Mutating a nanobody against 7,8-dihydroneopterin aldolase

The target is 7,8-dihydroneopterin aldolase from a Chitinophagales bacterium.

Target sequence: MIIALEGMIFHARIGYYDEEQLLRNKIEVSVEVTIDSNVKEPMDDIDTTINYENVYELIKNIVSEPSKLIESLVKKIILQIASGYPSAKSIKVRVAKINPPLSGQVERVWVKEEWVQGV

Starting nanobody, numbered sequentially like the target: QVQLQESGGGLVQAGGSLRLSCAASGSSLDILNMGWYRQAPGKQRELVAAILVGTFPIYANSVKGRFTISRDNAANTVYLQMNSLKPEDTAVYYCNVVAEVGGLQIETYWGQGTQVTVSS

Folding the sequences together gives this model.
């Protein structure tokens, strides 16, 4: 079974230089978690399954702290979901910086990573 | 390698309180979360509470409002304050630590367990 939170919007302190971190940047986070179908999880028992509200709050807390690189943010989100949800077989995370400060007009720059349990 | 030292279990009357503690020691690992699981006789081990990313707590529904998890990052110690204890809280409580061991690899460490018994 695949559970996803797509298009989560945050205004984060992210950038390699101190000047960039003074400005909050609009970022979009998307997460996709594949869970083990052999685990019987009742629809009503949100504490023994992946809880969408808890995953969102976890990501919100991660992005509330300053980061230099979106790659670091992606890694941190993956590791925290993997550590908090042992039923996760794989985790895909994408973090996009919206309207990044480049010399040209670019709508978004993003990094995506996949984590697979046992690999 | 991480070593876990648990304390604080015991026998208590219903409505009473206990405080569990678990100290993690060992090589400088990046600890990702610390928490508590419990296992009653004949049941599967279940999550009680965990602290993720700094001070972000998660709780099982059965303990919300009664149990409080906290973490002392300087001492690498996690605490579980258990209030309004009920006989169904009777179980062996296990400390759990998850750490990054390089790259995107994680390791899970378990304590020996501490018995909590709640009499009516």
């Amino acid at each position: 079974m695949i559970i996803a939170l797509e298009g989560m919007i945050f205004h984060a302190r992210i950038g390699y230089y101190d000047e960039e971190q003074l400005l909050r940047n609009k970022i979009e986070v998307s997460v996709e978690v594949t869970i083990d179908s052999n685990v019987k999880e009742p629809m009503d028992d949100i504490d023994t399954t992946i809880n969408y509200e808890n995953v969102y709050e976890l990501i919100k807390n991660i992005v509330s702290e300053p980061s230099k690189l979106i790659e670091s943010l992606v890694k941190k989100i993956i590791l925290q979901i993997a550590s908090g949800y042992p039923s996760a077989k794989s985790i895909k995370v994408r973090v996009a910086k919206i309207n990044p400060p480049l010399s040209g007009q670019v709508e978004r720059v993003w990094v995506k990573e996949e984590w697979v349990q046992g690999v | 390698q991480v070593q876990l030292q648990e304390s604080g279990g015991g026998l208590v009357q219903a409505g009473g309180s206990l405080r569990l503690s678990c100290a993690a020691s060992g090589s400088s690992l990046d600890i990702l979360n610390m928490g508590w699981y419990r296992q009653a006789p004949g049941k599967q081990r279940e999550l009680v509470a965990a602290i993720l990313v700094g001070t972000f707590p998660i709780y099982a529904n059965s303990v919300k409002g009664r149990f409080t998890i906290s973490r002392d990052n300087a001492a690498n110690t996690v605490y579980l304050q258990m209030n309004s204890l009920k006989p169904e809280d009777t179980a062996v409580y296990y400390c759990n630590v998850v750490a990054e061991v390089g790259g995107l690899q994680i390791e899970t460490y378990w304590g020996q367990g501490t018995q909590v018994t709640v009499s009516s």

Every structure here, and every gain, loss or neutral effect, is a computational estimate rather than a measurement.

Should L52A in CDR2 and I106N in CDR3 go into affinity maturation together? The starting nanobody, our working design, has no reliable placement on the target, so neither old residue has a known partner.

Prediction: no, the pair seems to undermine binding. The mutant finds no clear position either. Both mutations remove hydrophobic surface, which may matter, but their effects cannot be separated.

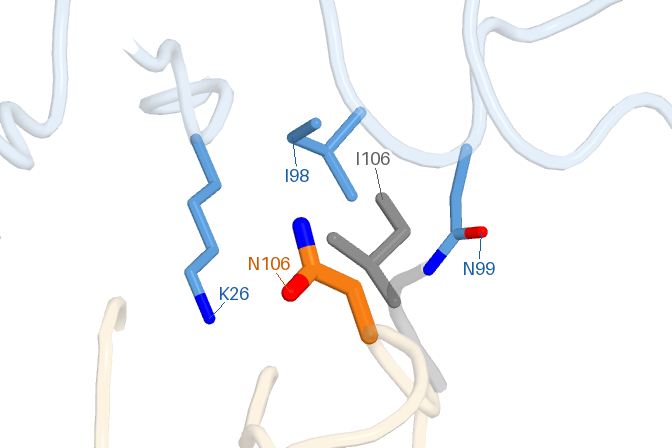
I106N, with the old binder laid onto the new pose, near target Lys26, Ile98 and Asn99; in close-ups the old side chain is gray, the new one orange and the target's residues blue. Dashes in these pictures mark polar contacts in a single prediction; the description keeps to bonds found in a majority of the models.

Would you expect L104R to loosen the nanobody's hold? This CDR3 leucine has no contacts we can trust.

Prediction: yes, it loosens. The placement remains uncertain, so we can only guess that a charged side chain is a poor substitute for a greasy one here.

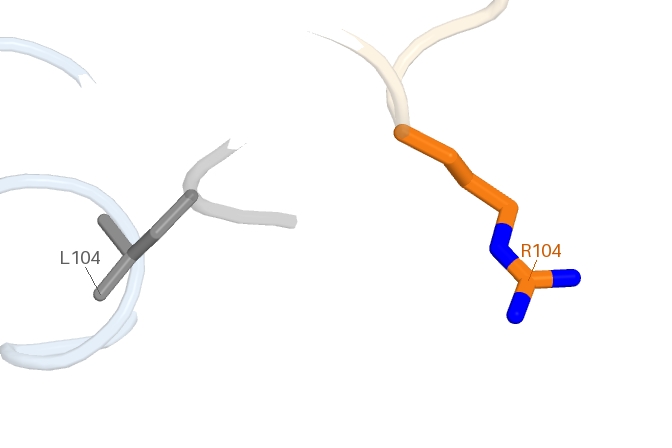
L104R, with the old binder laid onto the new pose and no target residue close enough to draw.

How would you rate I58P in CDR2 combined with L104S in CDR3? Neither old residue can yet be assigned a partner.

Prediction: harmful, most likely. No dependable binding arrangement emerges. Proline restricts the backbone and serine gives up leucine's nonpolar bulk, so either could be responsible.

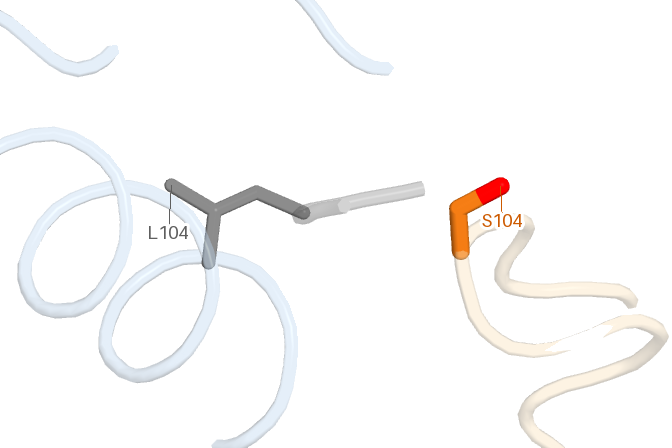
L104S, with the old binder laid onto the new pose and no target residue within drawing range.

What happens to binding if we go with I58M? We are still working from the starting sequence, with no established contact for its Ile58.

Prediction: it improves. The nanobody now docks in a defined way, with its Met58 against Tyr85 in a target loop. Methionine is unbranched and flexible, and may fit against the aromatic ring more easily than isoleucine. This mutant becomes the working design.

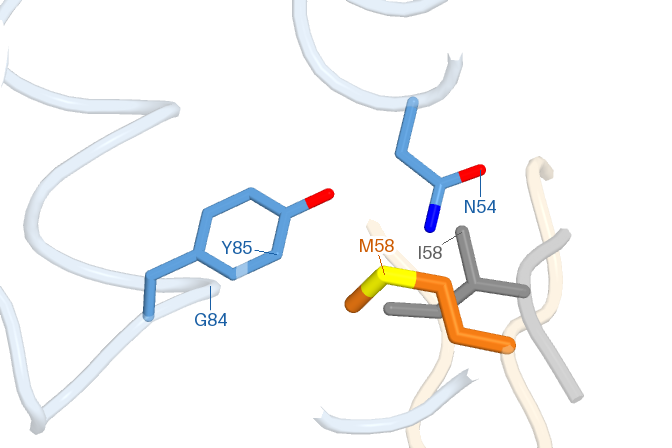
I58M beside target Asn54, Gly84 and Tyr85.

Does L32Y belong in the maturation round? In CDR1, Leu32 rests against Leu79 and Ser83 of a target helix.

Prediction: no, it appears to weaken binding. The docking becomes uncertain again. A rigid ring with a polar tip probably fits this stretch of helix less well than leucine does.

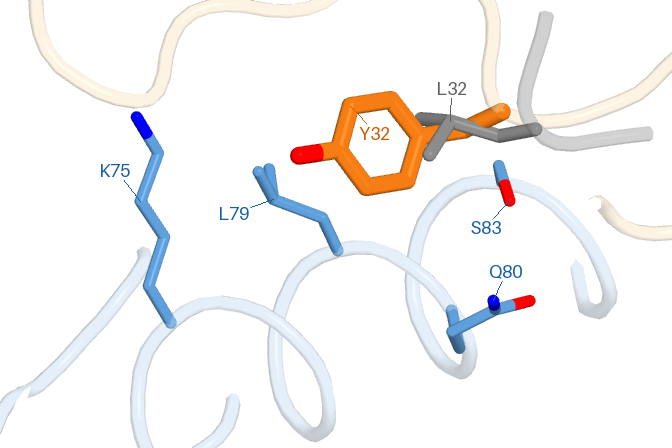
L32Y with target Lys75, Leu79, Gln80 and Ser83.

Would you expect N33Y to loosen the hold? Asn33, also in CDR1, lies against target Ser83 and hydrogen-bonds to its backbone.

Prediction: yes, it loosens greatly. The mutant has no credible placement. A side chain that reaches the target's backbone probably sits in tight quarters, with little room for tyrosine.

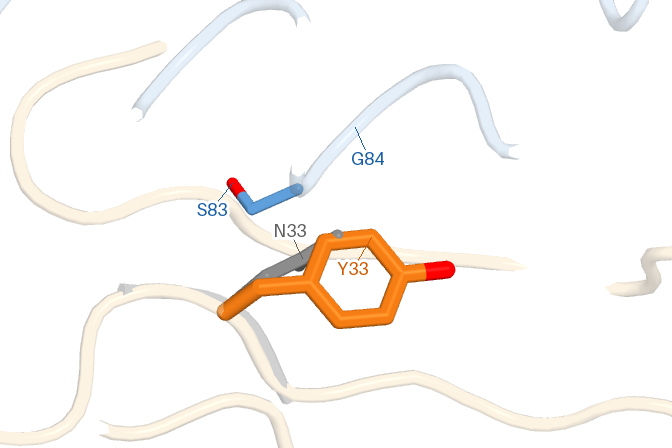
N33Y, laid onto the earlier design's pose, beside target Ser83 and Gly84.

How would you rate N33S? It replaces the same asparagine, with its packing and hydrogen bond at target Ser83.

Prediction: beneficial, most likely. Ser33 keeps the hydrogen bond while giving up the packing. The binder's Leu52 now meets target Gln80, and its Phe56 meets target Leu58. In exchange, binder Leu47 leaves target Thr48, and binder Lys64 loses a salt bridge to target Asp47. The shorter side chain may let CDR2 settle against the helices. N33S joins the working design.

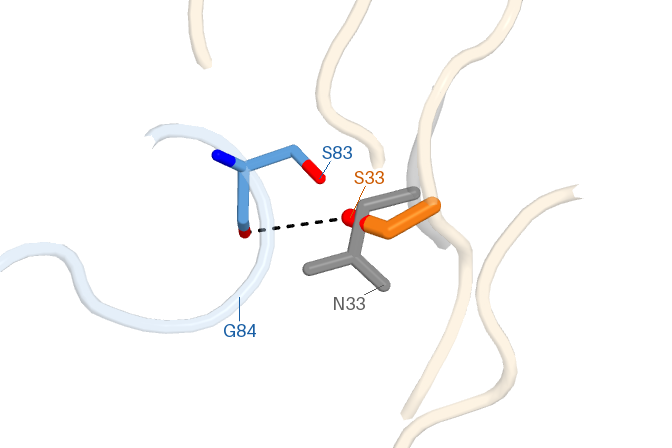
N33S next to target Ser83 and Gly84.

What happens if we go with L52I? In CDR2, Leu52 is nestled against target Leu58 and Gln80.

Prediction: binding gets weaker. Ile52 keeps both partners and adds target Gly84, while the binder's Ser33 now packs against target Ser83. Those contacts do not explain the loss, though isoleucine's branch near the backbone may sit awkwardly in the loop.

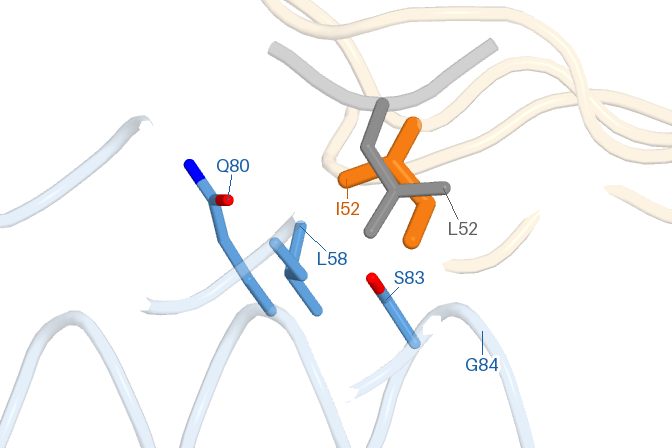
L52I among target Leu58, Gln80, Ser83 and Gly84.

Should V53A go into the maturation round? Val53 in CDR2 only grazes target Gln80.

Prediction: yes, it seems to boost binding. Ala53 rests against Gln80 and hydrogen-bonds to it through the binder's backbone. The binder's Leu32 also reaches that glutamine, while its Leu52 trades Gln80 for target Gly84. Trimming the side chain plausibly lets the main chain approach closely enough to bond. We carry V53A forward.

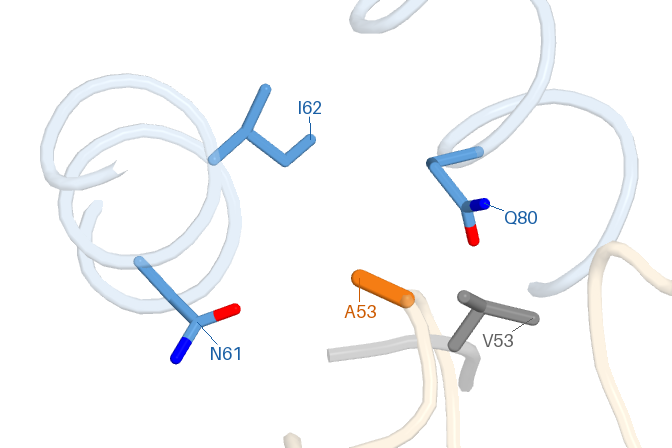
V53A with target Asn61, Ile62 and Gln80.

Would you expect Q105K to loosen the hold? Gln105 in CDR3 just brushes target Leu79 and Val119.

Prediction: no, the hold is about the same. Lys105 retains only the faint touch on Leu79. At the rim of the interface, one long polar side chain probably serves as well as another. The working design keeps glutamine.

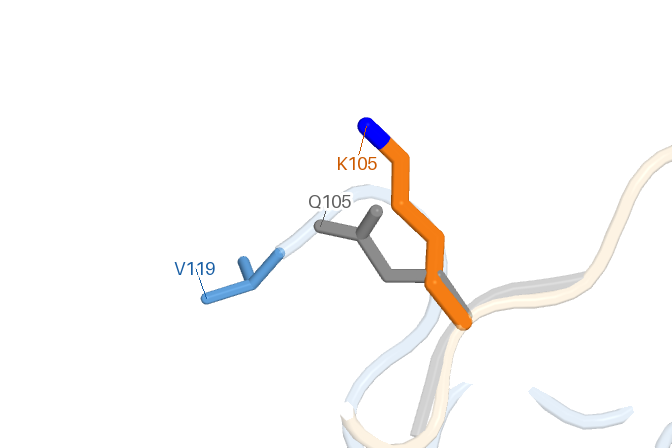
Q105K near target Val119.

How would you rate T55D together with E100R? Thr55 in CDR2 is in marginal contact with target Asn61, and Glu100 in CDR3 leans on target Leu79.

Prediction: very harmful, most likely. Neither new residue holds a lasting contact, and the binder's Leu32 and Ala53 both lose their packing on target Gln80. New contacts from binder Ser33, Tyr37 and Leu52, to target Ser83, Pro86 and Gln80 respectively, apparently do not compensate. Looser packing along that helix may be the cost, but we cannot pin it on either charge change.

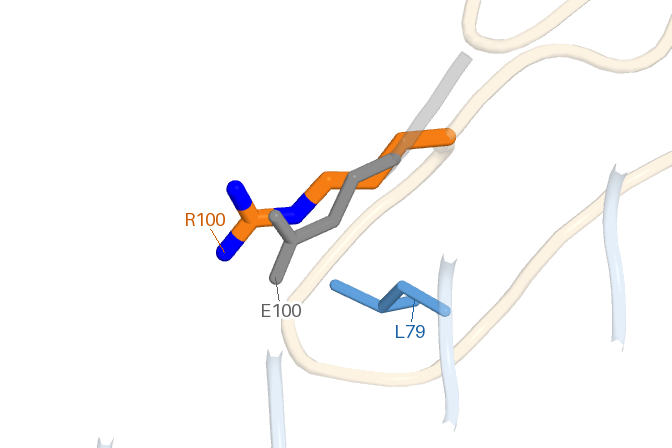
E100R beside target Leu79.

What happens to binding with S28T? Ser28 in CDR1 has no consistent partner on the target.

Prediction: nothing really; it is roughly unchanged. Thr28 finds no partner either, so its extra methyl group presumably faces solvent. We stay with serine.

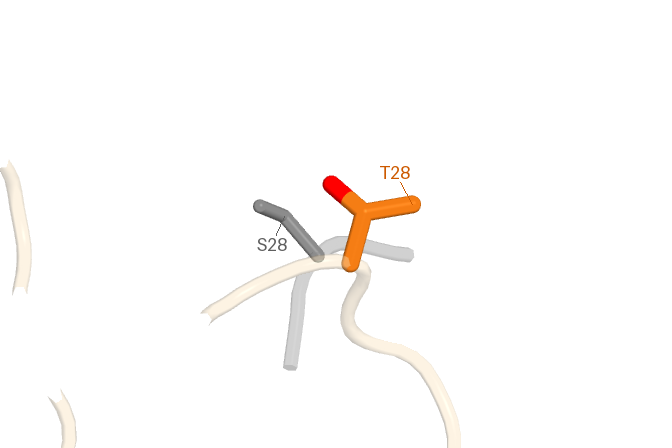
S28T, with no target residue near enough to show.

Is D30N one for the maturation round? Asp30, further along CDR1, makes no persistent contact with the target.

Prediction: optional; binding seems unaffected. Asn30 also stays clear of the target, which suggests that the negative charge here matters little. The working design is unchanged.

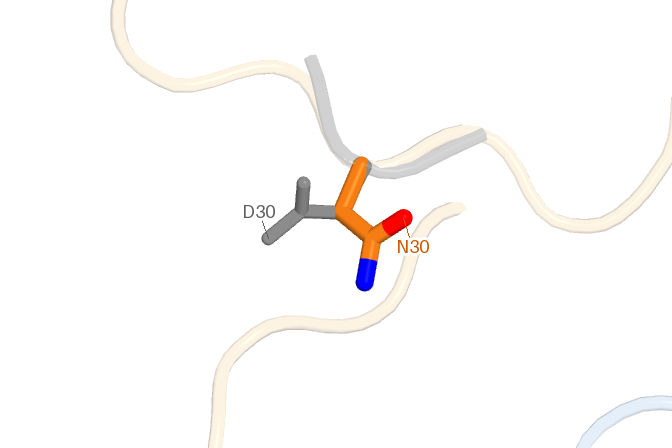
D30N, with no target residue close enough to appear.

Would you expect S33R to loosen the hold? The binder's Ser33 supplies a hydrogen bond to the backbone of target Ser83.

Prediction: yes, and by a lot. Arg33 makes that bond too, and packs against Ser83, but the nanobody shifts. Its Leu32 comes off target Gln80 and its Phe56 off target Asn61. As with tyrosine, bulk is the likely trouble: the bond survives at the expense of the surrounding fit.

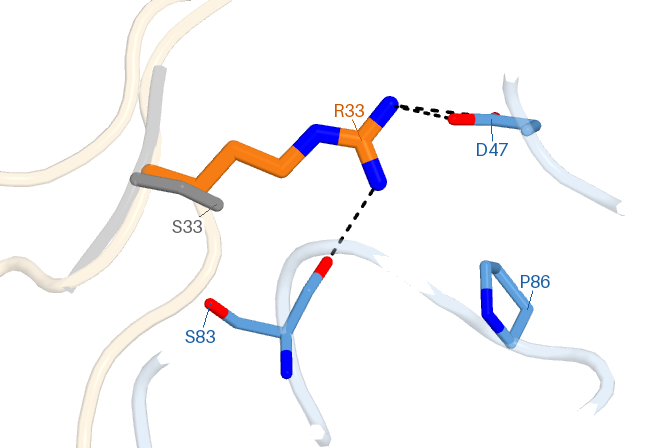
S33R with target Asp47, Ser83 and Pro86.

How would you rate A53Y with T55L, both in CDR2? Ala53 has its packing and backbone hydrogen bond with target Gln80, while Thr55 skims target Asn61.

Prediction: very harmful, most likely. Tyr53 keeps the backbone bond, spreads across target Asn61, Ile62, Glu65, Lys76 and Gln80, and hydrogen-bonds to Glu65. However, Leu55 has no stable contact, and the binder's Phe56 loses target Asn61. The large ring may displace the rest of the loop, or the leucine may be at fault. Either way, touching more of the target need not mean stronger predicted binding.

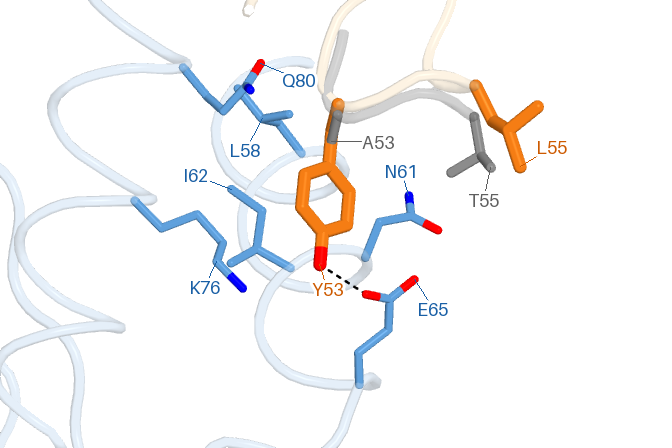
A53Y and T55L with target Leu58, Asn61, Ile62, Glu65, Lys76 and Gln80.

What happens if we go with G54K and E100Q? Gly54 in CDR2 has no regular partner, and Glu100 in CDR3 lies against target Leu79.

Prediction: binding improves. Lys54 makes no sustained contact and Gln100 still lies against Leu79, so the contacts leave the gain unexplained. A neutral amide may be easier to place beside leucine than a carboxylate, or lysine may alter the loop's shape or charge usefully. Neither is tested alone, and both enter the working design.

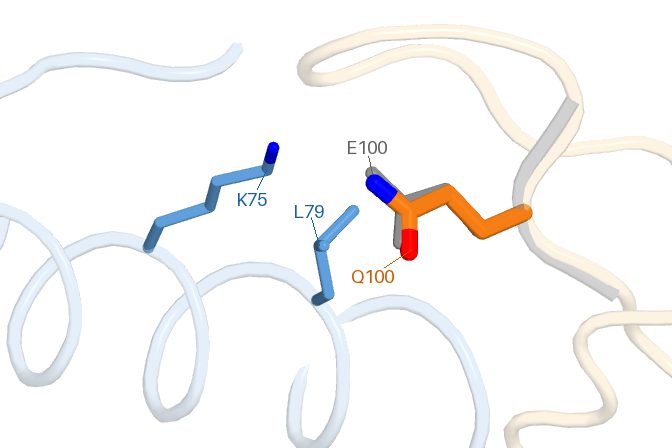
E100Q near target Lys75 and Leu79.

Should L32T and F56W go into the maturation round? Leu32 covers target Leu79, Gln80 and Ser83, and its backbone hydrogen-bonds to Gln80. Phe56 in CDR2 lies across target Glu57, Leu58 and Asn61.

Prediction: no, they seem to undermine binding severely. Thr32 is left with a hydrogen bond to Ser83, and Trp56 with Asn61 alone. The nanobody shifts, its Tyr37 bonding to the backbone of target Gly84 and its Gln44 meeting target Asn38. Its own Asn61 stops packing on target Asp47, while its Glu46 comes near that like charge. Hydrophobic packing is lost on two helices at once, a plausible cause, though we cannot divide the blame.

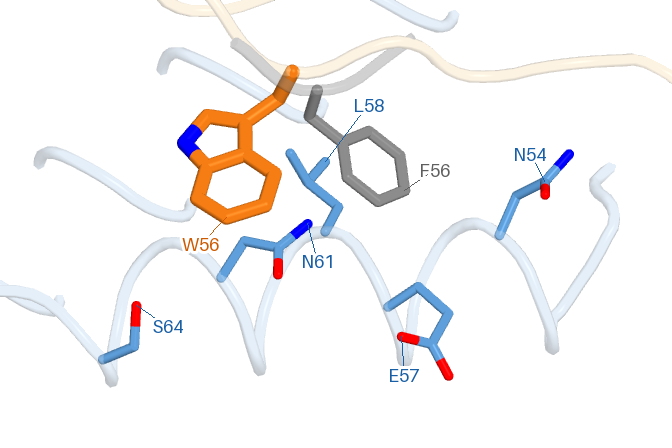
F56W with target Asn54, Glu57, Leu58, Asn61 and Ser64.

Would you expect S33N with G103F to loosen the hold? Ser33 now both touches target Ser83 and bonds to its backbone, while Gly103 in CDR3 hardly reaches target Leu79.

Prediction: yes, it loosens. Asn33 keeps both interactions and Phe103 rests on target Lys75. Again, though, the binder's Asn61 loses its packing on target Asp47, and the binder's Glu46 approaches that acid. The result agrees with the earlier preference for serine over asparagine, but replacing a flexible glycine could also contribute.

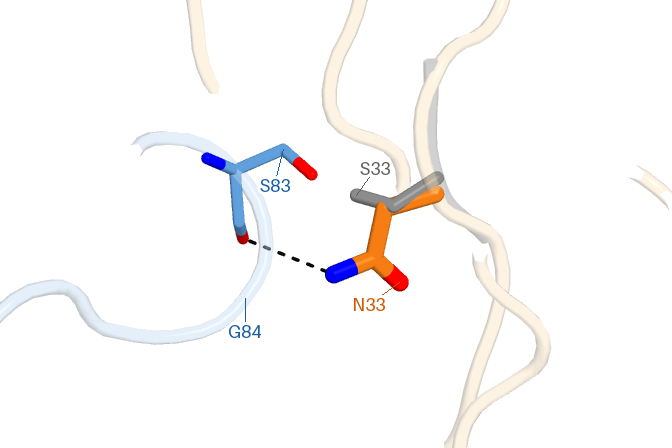
S33N beside target Ser83 and Gly84.

The best design overall is therefore the working design with N33S, V53A, G54K, I58M and E100Q. It is predicted to bind far better than the start, with a confidently modelled interface.

Final sequence: QVQLQESGGGLVQAGGSLRLSCAASGSSLDILSMGWYRQAPGKQRELVAAILAKTFPMYANSVKGRFTISRDNAANTVYLQMNSLKPEDTAVYYCNVVAQVGGLQIETYWGQGTQVTVSS

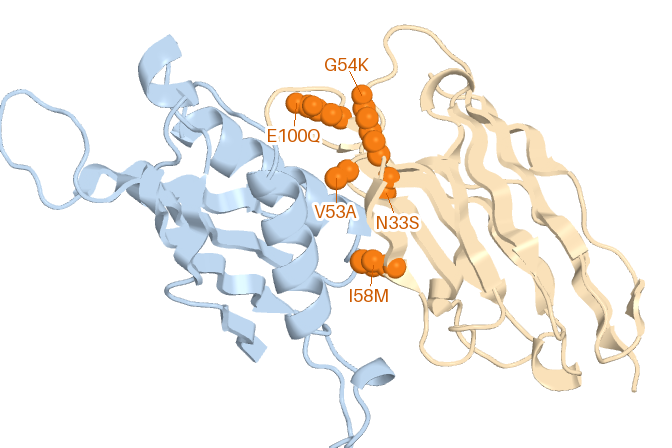
The whole final complex, with the target pale blue, the binder pale orange and side chains that differ from the start as orange spheres.

So what does this target want from a binder? The predictions favor a close fit along the target helix bearing Leu79, Gln80 and Ser83. On the binder, that means leucine at 32 to cover the helix, a small hydrogen-bonding serine at 33 for the backbone of Ser83, and alanine at 53, whose main chain can reach Gln80. Binder Val98 and Gln100 add packing on target Ser83 and Leu79, although glutamine's benefit is seen only alongside Lys54.

Around this core, the predictions favor hydrophobic side chains. In CDR2, Leu52 meets target Leu58 and Gly84, Phe56 spans target Glu57, Leu58 and Asn61, and flexible Met58 lies on target Tyr85. In CDR3, Leu104 contacts target Lys75, Leu79 and Glu113 and bonds through its backbone to target Trp115, while Ile106 covers target Ala82 and Trp115. From the framework, Tyr37 rests on target Pro86, and the binder's Asn61 hydrogen-bonds to target Asp47.

The predictions argue against bulk at binder position 33, tyrosine at 32, isoleucine at 52 and arginine at 104. They also disfavor a large ring at 53 and shifts that bring binder Glu46 toward target Asp47, though that evidence comes from paired mutations. Binder positions 28, 30 and 105 appear tolerant of the modest swaps tried. Above all, the predictions favor preserving the snug fit around target Gln80 and Ser83 over adding contacts with larger side chains.